Target, a DsrE family protein: MKTLTIILKSGAMMNMDGNFAVKLAESALKKGHKVNMFFYGEGITAIIDKQAPKRFPNLGTTIKELMDKGMVVAACSTCANARGIYEENVIEGCKIGSLTNDLSKYIADSDRVITLTR

Starting antibody Fv, with each chain numbered sequentially: VH: QVQLVQSGAEVKKPGASVKVSCKAFGYTFTRHSIHWVRQAPGQGLEWVGWIKPNSGDTNYAQKFQGRVTMTRDTSISTAYMELSRLRSDDTAVYYCARLTNSDNYLDIWGQGTMVTVSS VL: DIQMTQSPSSVSASVGDRVTIACRASESNNGPLNWYQQRPGKAPQLLIYADSTLQSGVPSRFSGSGSGTDFTLTINSLQPEDFATYYCQQYVGRRFTFGGGTKLEIK

Structure prediction before any mutation:
Amino acid sequence: MKTLTIILKSGAMMNMDGNFAVKLAESALKKGHKVNMFFYGEGITAIIDKQAPKRFPNLGTTIKELMDKGMVVAACSTCANARGIYEENVIEGCKIGSLTNDLSKYIADSDRVITLTR
Amino acid sequence: QVQLVQSGAEVKKPGASVKVSCKAFGYTFTRHSIHWVRQAPGQGLEWVGWIKPNSGDTNYAQKFQGRVTMTRDTSISTAYMELSRLRSDDTAVYYCARLTNSDNYLDIWGQGTMVTVSS
Amino acid sequence: DIQMTQSPSSVSASVGDRVTIACRASESNNGPLNWYQQRPGKAPQLLIYADSTLQSGVPSRFSGSGSGTDFTLTINSLQPEDFATYYCQQYVGRRFTFGGGTKLEIK
Repeated sequence: MKTLTIILKSGAMMNMDGNFAVKLAESALKKGHKVNMFFYGEGITAIIDKQAPKRFPNLGTTIKELMDKGMVVAACSTCANARGIYEENVIEGCKIGSLTNDLSKYIADSDRVITLTR
Repeated sequence: QVQLVQSGAEVKKPGASVKVSCKAFGYTFTRHSIHWVRQAPGQGLEWVGWIKPNSGDTNYAQKFQGRVTMTRDTSISTAYMELSRLRSDDTAVYYCARLTNSDNYLDIWGQGTMVTVSS
Repeated sequence: DIQMTQSPSSVSASVGDRVTIACRASESNNGPLNWYQQRPGKAPQLLIYADSTLQSGVPSRFSGSGSGTDFTLTINSLQPEDFATYYCQQYVGRRFTFGGGTKLEIK
């Protein structure tokens, strides 16, 4: 059993990074590994609670499912608040946190760290 | 002053239902989830479930799935928990509590509602 | 689901004593570990959050420590108001779990 941290910096509709992130996380969880996901920059749009894409997979729904399977999730508070994203409009259970208190802890506790960004 | 005020004590017979209310004061009700936690006499804390007032989304502990319903009325900043098909072992104090996302803890608790289920 | 095991289930102590309460998670995770104090007849109150950070207004005689699966709450120099039941808690992902509680009684 290993621990994987995924850092998502790309927006939900910006490119395929979010889609790759959730597939990688699902595969790692199925193999009995632990997964952390940290949302930074535009990546925080993936944790908005009321996503409704018409012709694309719903990352919000998939993230909720992975969290129910044990994935631990945090997001950069500065990035979120700058975009009008607060506790009321994020997925329940997602911590609105920080680089110092959350991302650094995730990285220190991980066997592998992958950053998805442009 | 931030507080949660719950409805008064209830006495019920087995097979009945109970609905407990939790009214929020002093903060924006839709910004925080409400958790329900119960405590049987002399026993520990048992998580029942949560409701996210903004969306109405809920999650229930497996033990209560199918018997509990959590709702809210955002116009009066009030959350509700309804427990059906009551048994004597549902006798407990039922608390509502507010979650803060920063470290996922319950920072404000209601005063509790005693629900007694007896013949 | 994560299970939280507290030990001991009860402890008797005198004013001025030092007491340590253990909390063990069934698996390692990165979720914060929080501690609550419940005085008789009252609702629980947050005591320590994020493993070791004291809530505002909590005396410095309280401390929390630990990581991974093993966490402790320590009370130095017990006061009369400290006789209560203590609960640990994690909320990881969408799973919320309390420990079974430790009742601290006057000897």

All structures and outcomes described here are computed rather than measured, and real binding may differ.

## Mutant 1: heavy 31, light 30

Summary for heavy arginine 31 to aspartate with light asparagine 30 to glycine: a large predicted setback. In the parent sequence, heavy Arg31 forms a salt bridge with target Glu88, while light Asn30 hydrogen-bonds to target Asn36 and rests against Tyr106 and Asp109. Aspartate would face a like charge, and glycine has no side chain to offer. Either could be responsible, but the mutant cannot be placed reliably on the target.

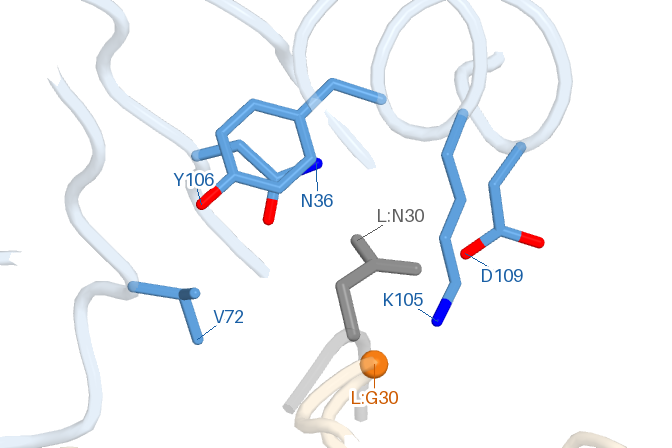
Light asparagine 30 (gray) to glycine (orange), overlaid on the parent pose, with target Asn36, Tyr106 and Asp109 in blue. The close-ups each come from a single predicted structure, whose polar contacts are dashed; some don't hold up in repeat predictions, and the text doesn't count them.

## Mutant 2: heavy 100, light 30 and 94

Against the parent sequence, the mutant combining heavy threonine 100 to aspartate, light asparagine 30 to tyrosine and light arginine 94 to glycine loses heavily on predicted affinity. Its pose is uncertain. Glycine cannot reproduce light Arg94's salt bridge to target Asp68 or its packing against Lys64, Met67 and Glu92. A new acid near target Glu87 and a bulky ring at light 30 may add to the cost.

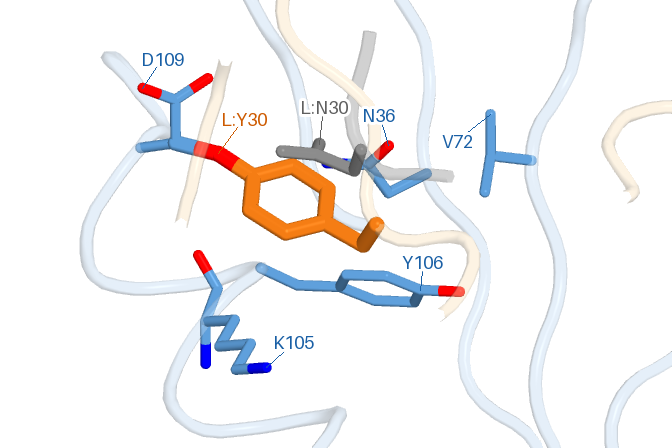
Light asparagine 30 to tyrosine, with target Asn36, Tyr106 and Asp109.

## Mutant 3: heavy 31 and 100, light 94

With heavy arginine 31 to lysine, heavy threonine 100 to isoleucine and light arginine 94 to glycine applied, binding is predicted to be reduced. No dependable pose emerges. Lysine keeps the charge that suits target Glu88, and heavy Thr100 only grazes the target, so losing light Arg94 is a plausible cause, though it is not isolated.

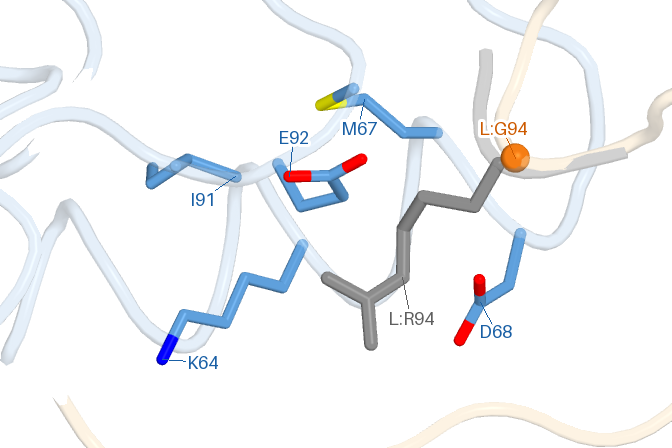
Light arginine 94 to glycine, with target Lys64, Met67, Asp68 and Glu92.

## Mutant 4: heavy 55, light 29

For heavy serine 55 to arginine with light asparagine 29 to aspartate, the model expects binding to fall sharply. Heavy Ser55 brushes target Asp49 and Lys50, and light Asn29 makes no lasting contact. Arginine might crowd this spot or repel Lys50, but the mutant's geometry is unresolved and these sparse contacts explain little.

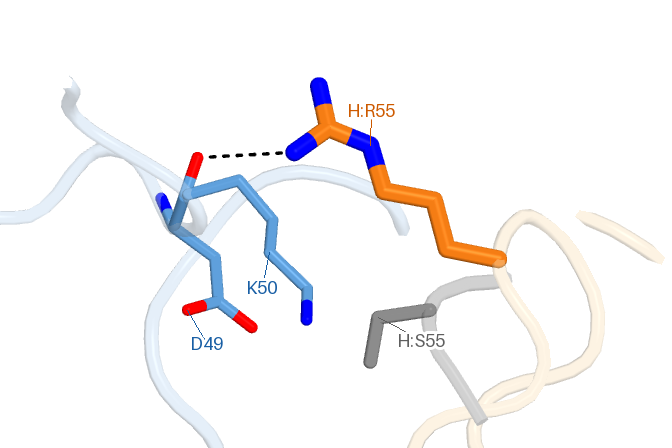
Heavy serine 55 to arginine, with target Asp49 and Lys50.

## Mutant 5: light 91 and 93

Summary for light tyrosine 91 to phenylalanine with light glycine 93 to arginine: a predicted improvement. In CDR-L3, Phe91 gives up the hydroxyl that bonds to target Glu92, but its ring lies against target Glu92 and Gly93. Where light Gly93 scarcely reaches target Met67, arginine hydrogen-bonds to the backbone of target Asp68 and Lys69 and packs against Asp68 and Gly70. Carbonyls exposed at a helix end suit a positively charged donor, which may explain the gain, although the two substitutions are not separated. Both enter the parent sequence.

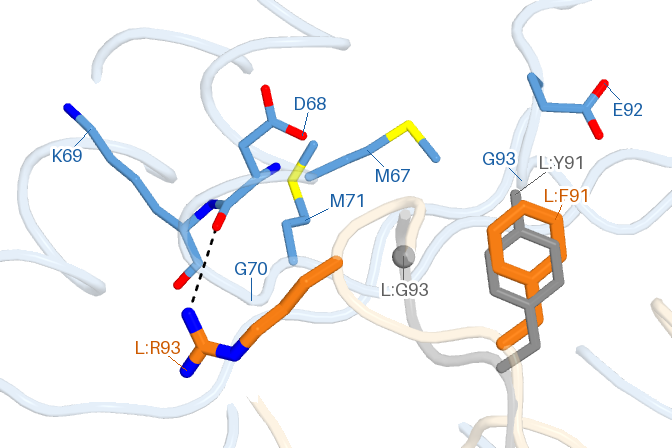
Light glycine 93 to arginine and tyrosine 91 to phenylalanine, with target Asp68, Lys69, Gly70, Glu92 and Gly93.

## Mutant 6: heavy 33

Against the parent sequence, heavy serine 33 to alanine roughly ties on predicted affinity. This CDR-H1 residue trades a hydrogen bond to target Glu92 for simple packing, while heavy Ser55 gains a hydrogen bond to target Asp49. The hydroxyl at heavy 33 seems dispensable, perhaps because its bond only repays the cost of shedding water. The parent keeps serine.

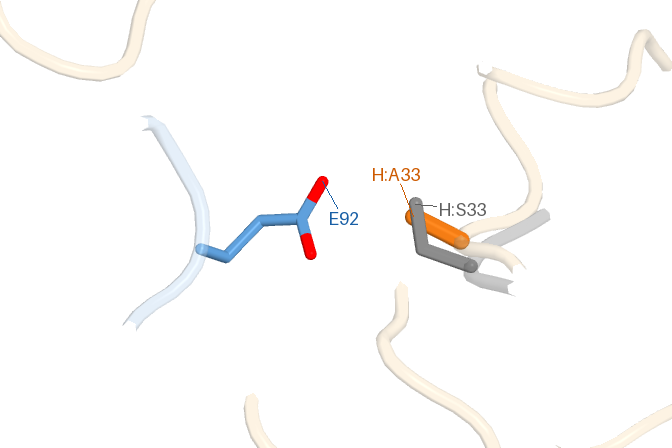
Heavy serine 33 to alanine, with target Glu92.

## Mutant 7: heavy 33 and 101

With heavy serine 33 to histidine and heavy asparagine 101 to lysine applied, modelled binding is greatly reduced. In the parent, heavy Ser33 bonds to target Glu92, and heavy Asn101 lies against target Glu87 and bonds to it through its own backbone. Both replacements could pair with acids, so their size may be the difficulty, but no trustworthy pose is available to confirm this.

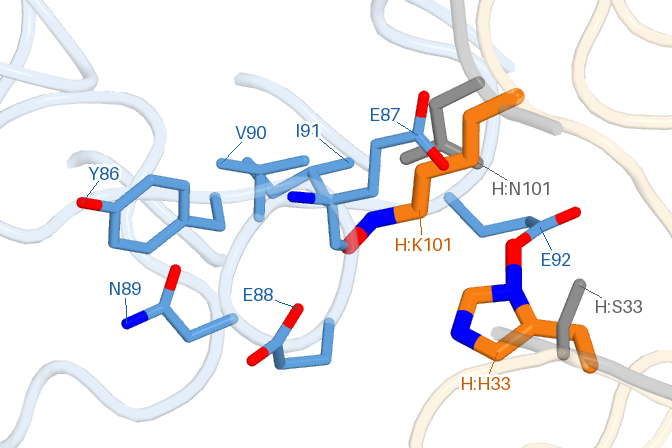
Heavy asparagine 101 to lysine and serine 33 to histidine, with target Glu87 and Glu92.

## Mutant 8: heavy 31, 100 and 101

For the heavy substitutions arginine 31 to tyrosine, threonine 100 to lysine and asparagine 101 to glutamine, the model expects binding to fall steeply. The new contacts are uncertain. Tyrosine cannot keep the salt bridge to target Glu88, and longer side chains in CDR-H3 may disturb the fit against target Glu87.

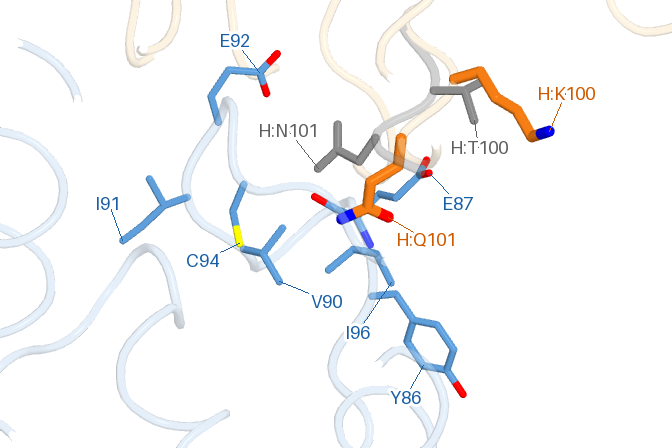
Heavy asparagine 101 to glutamine and threonine 100 to lysine, overlaid on the parent pose, with target Tyr86, Glu87 and Ile96.

## Mutant 9: heavy 103, light 94

Summary for heavy aspartate 103 to glutamate with light arginine 94 to lysine: a severe predicted setback. Both charges are conserved, yet the complex has no well-defined arrangement. In the parent, heavy Asp103 pairs with target Lys95, and light Arg94 engages both target Asp68 and the backbone of Glu92. Lysine's single amine may fail to span partners that arginine can reach, and the longer glutamate may also fit poorly.

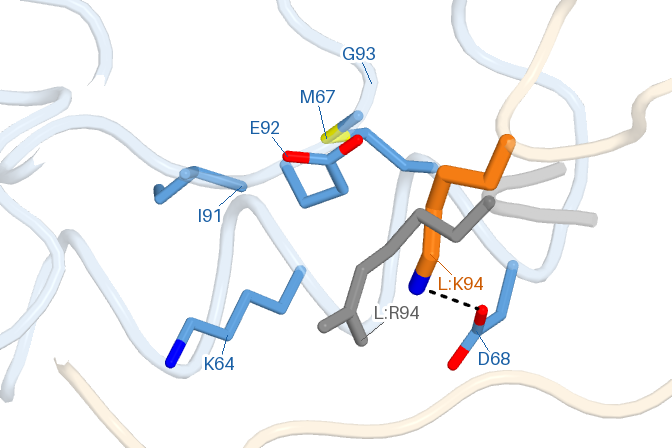
Light arginine 94 to lysine, with target Lys64, Met67, Asp68 and Glu92.

## Mutant 10: heavy 103

Against the parent sequence, heavy aspartate 103 to asparagine wins on predicted affinity. The salt bridge with target Lys95 becomes a hydrogen bond with added packing, and heavy Asn101 now meets target Ile96. A neutral amide is cheaper to desolvate and may sit more comfortably near this largely acidic surface. Heavy Asn103 joins the parent sequence.

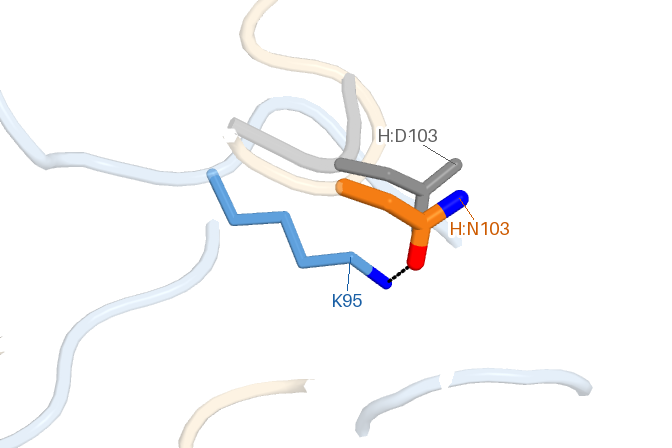
Heavy aspartate 103 to asparagine, with target Lys95.

## Mutant 11: heavy 53, 99 and 103

With the heavy substitutions proline 53 to isoleucine, leucine 99 to lysine and asparagine 103 to aspartate applied, binding is predicted to be enhanced. Heavy Leu99 only skims target Glu87 and Glu92, whereas lysine forms a salt bridge with Glu92. Heavy 53 makes no consistent contact before or after, and heavy 103 lets go of target Lys95. Elsewhere, CDR-H2 gains packing against target Asp49, Lys50 and Glu88, while heavy His32 and Asn101 lose hydrogen bonds to target Glu87.

The new ion pair is the likeliest benefit, especially as the change at heavy 103 reverses a favorable substitution, but removing proline could also help CDR-H2 settle. All three are carried forward.

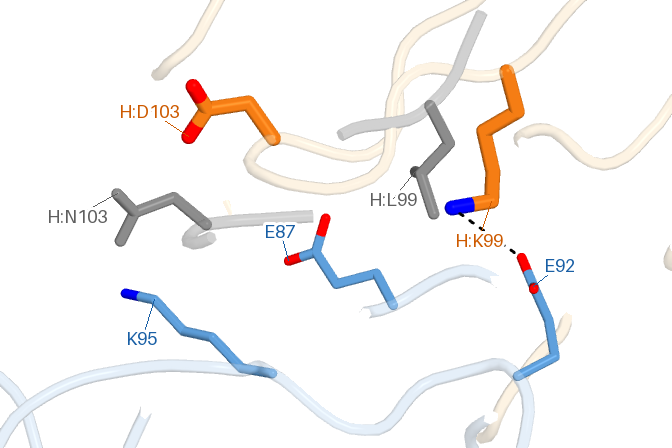
Heavy leucine 99 to lysine and asparagine 103 to aspartate, with target Glu87, Glu92 and Lys95.

## Mutant 12: heavy 99, light 93 and 94

For heavy lysine 99 to leucine, light arginine 93 to alanine and light arginine 94 to glycine, the model expects binding to fall a long way. No convincing pose remains. The substitutions remove the side chains that form salt bridges with target Glu92 and Asp68 and cover the helix end. These losses probably combine, though their shares are unknown.

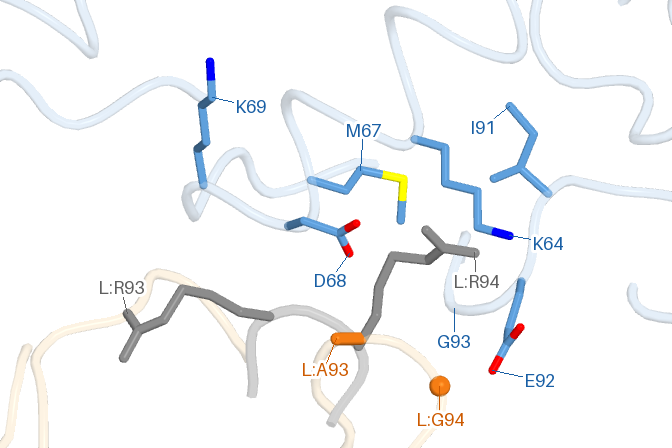
Light arginine 94 to glycine and arginine 93 to alanine, with target Met67, Asp68, Lys69 and Glu92.

## Mutant 13: heavy 55

Summary for heavy serine 55 to isoleucine: a major predicted setback. Isoleucine still touches target Asp49 and Lys50 but cannot make serine's hydrogen bond to Asp49. Heavy Lys52 also loses its packing against target Glu88, as does light Arg93 against target Gly70. A branched hydrocarbon probably suits this charged loop poorly, and a restored salt bridge between heavy Asp103 and target Lys95 does not compensate.

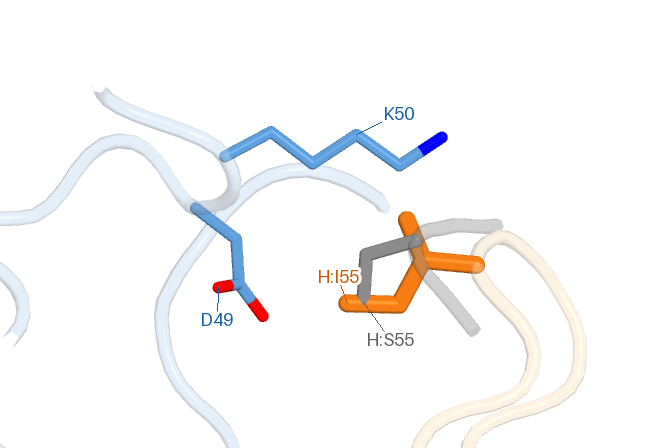
Heavy serine 55 to isoleucine, with target Asp49 and Lys50.

## Mutant 14: heavy 33

Against the current parent sequence, heavy serine 33 to alanine is about level on predicted affinity. The hydrogen bond to target Glu92 disappears, leaving only marginal contact. Glu92 has other partners, now including heavy Lys99, which may make the loss easy to absorb. Serine is retained.

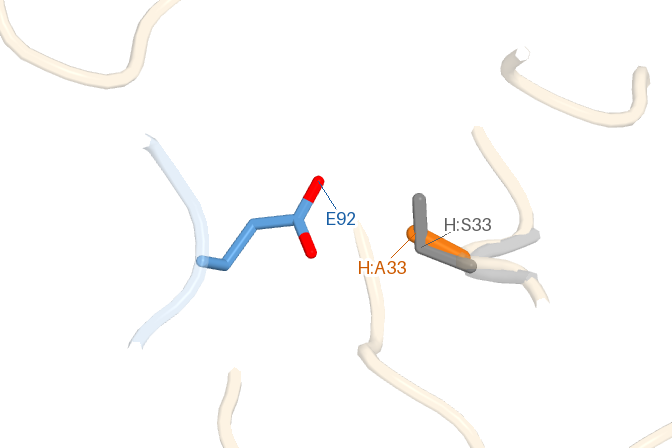
Heavy serine 33 to alanine, beside target Glu92.

## What the target asks of a binder

The best design is mutant 11, which has a confidently modelled interface and is predicted to bind far better than the start. It differs from the start by heavy Ile53 and Lys99 and light Phe91 and Arg93.

Its sequence: VH: QVQLVQSGAEVKKPGASVKVSCKAFGYTFTRHSIHWVRQAPGQGLEWVGWIKINSGDTNYAQKFQGRVTMTRDTSISTAYMELSRLRSDDTAVYYCARKTNSDNYLDIWGQGTMVTVSS VL: DIQMTQSPSSVSASVGDRVTIACRASESNNGPLNWYQQRPGKAPQLLIYADSTLQSGVPSRFSGSGSGTDFTLTINSLQPEDFATYYCQQFVRRRFTFGGGTKLEIK

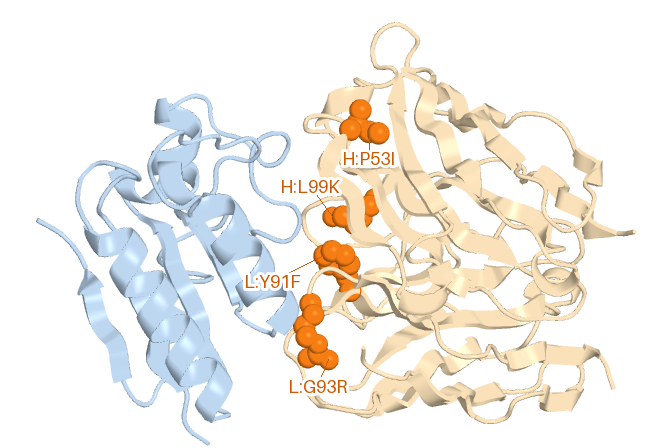
The final complex, with the target pale blue, the binder pale orange and side chains that differ from the start as orange spheres.

The predictions favor well-placed positive side chains facing the target's acids. Heavy Lys52 and Lys99 pair with target Glu92, which also rests against heavy Trp50, and heavy Arg31 pairs with target Glu88. Arginines at light 93 and 94 cover the helix end around target Asp68, and an aromatic ring at light 91 lies over target Gly93.

Elsewhere, compact side chains are preferred: a hydrogen-bonding serine at heavy 55, and serine or alanine at heavy 33. At heavy 103, asparagine beats aspartate in the only direct comparison, although the best design carries aspartate.

The clearest thing to avoid is a bulky hydrophobic residue at heavy 55. Every mutant that replaces light Arg94, light Asn30 or heavy Arg31, or enlarges heavy 33 or 101, is also predicted to bind less well, though always alongside other substitutions. Positive charge alone appears insufficient: the predictions favor it where the side chain's length and hydrogen-bonding geometry match a particular partner.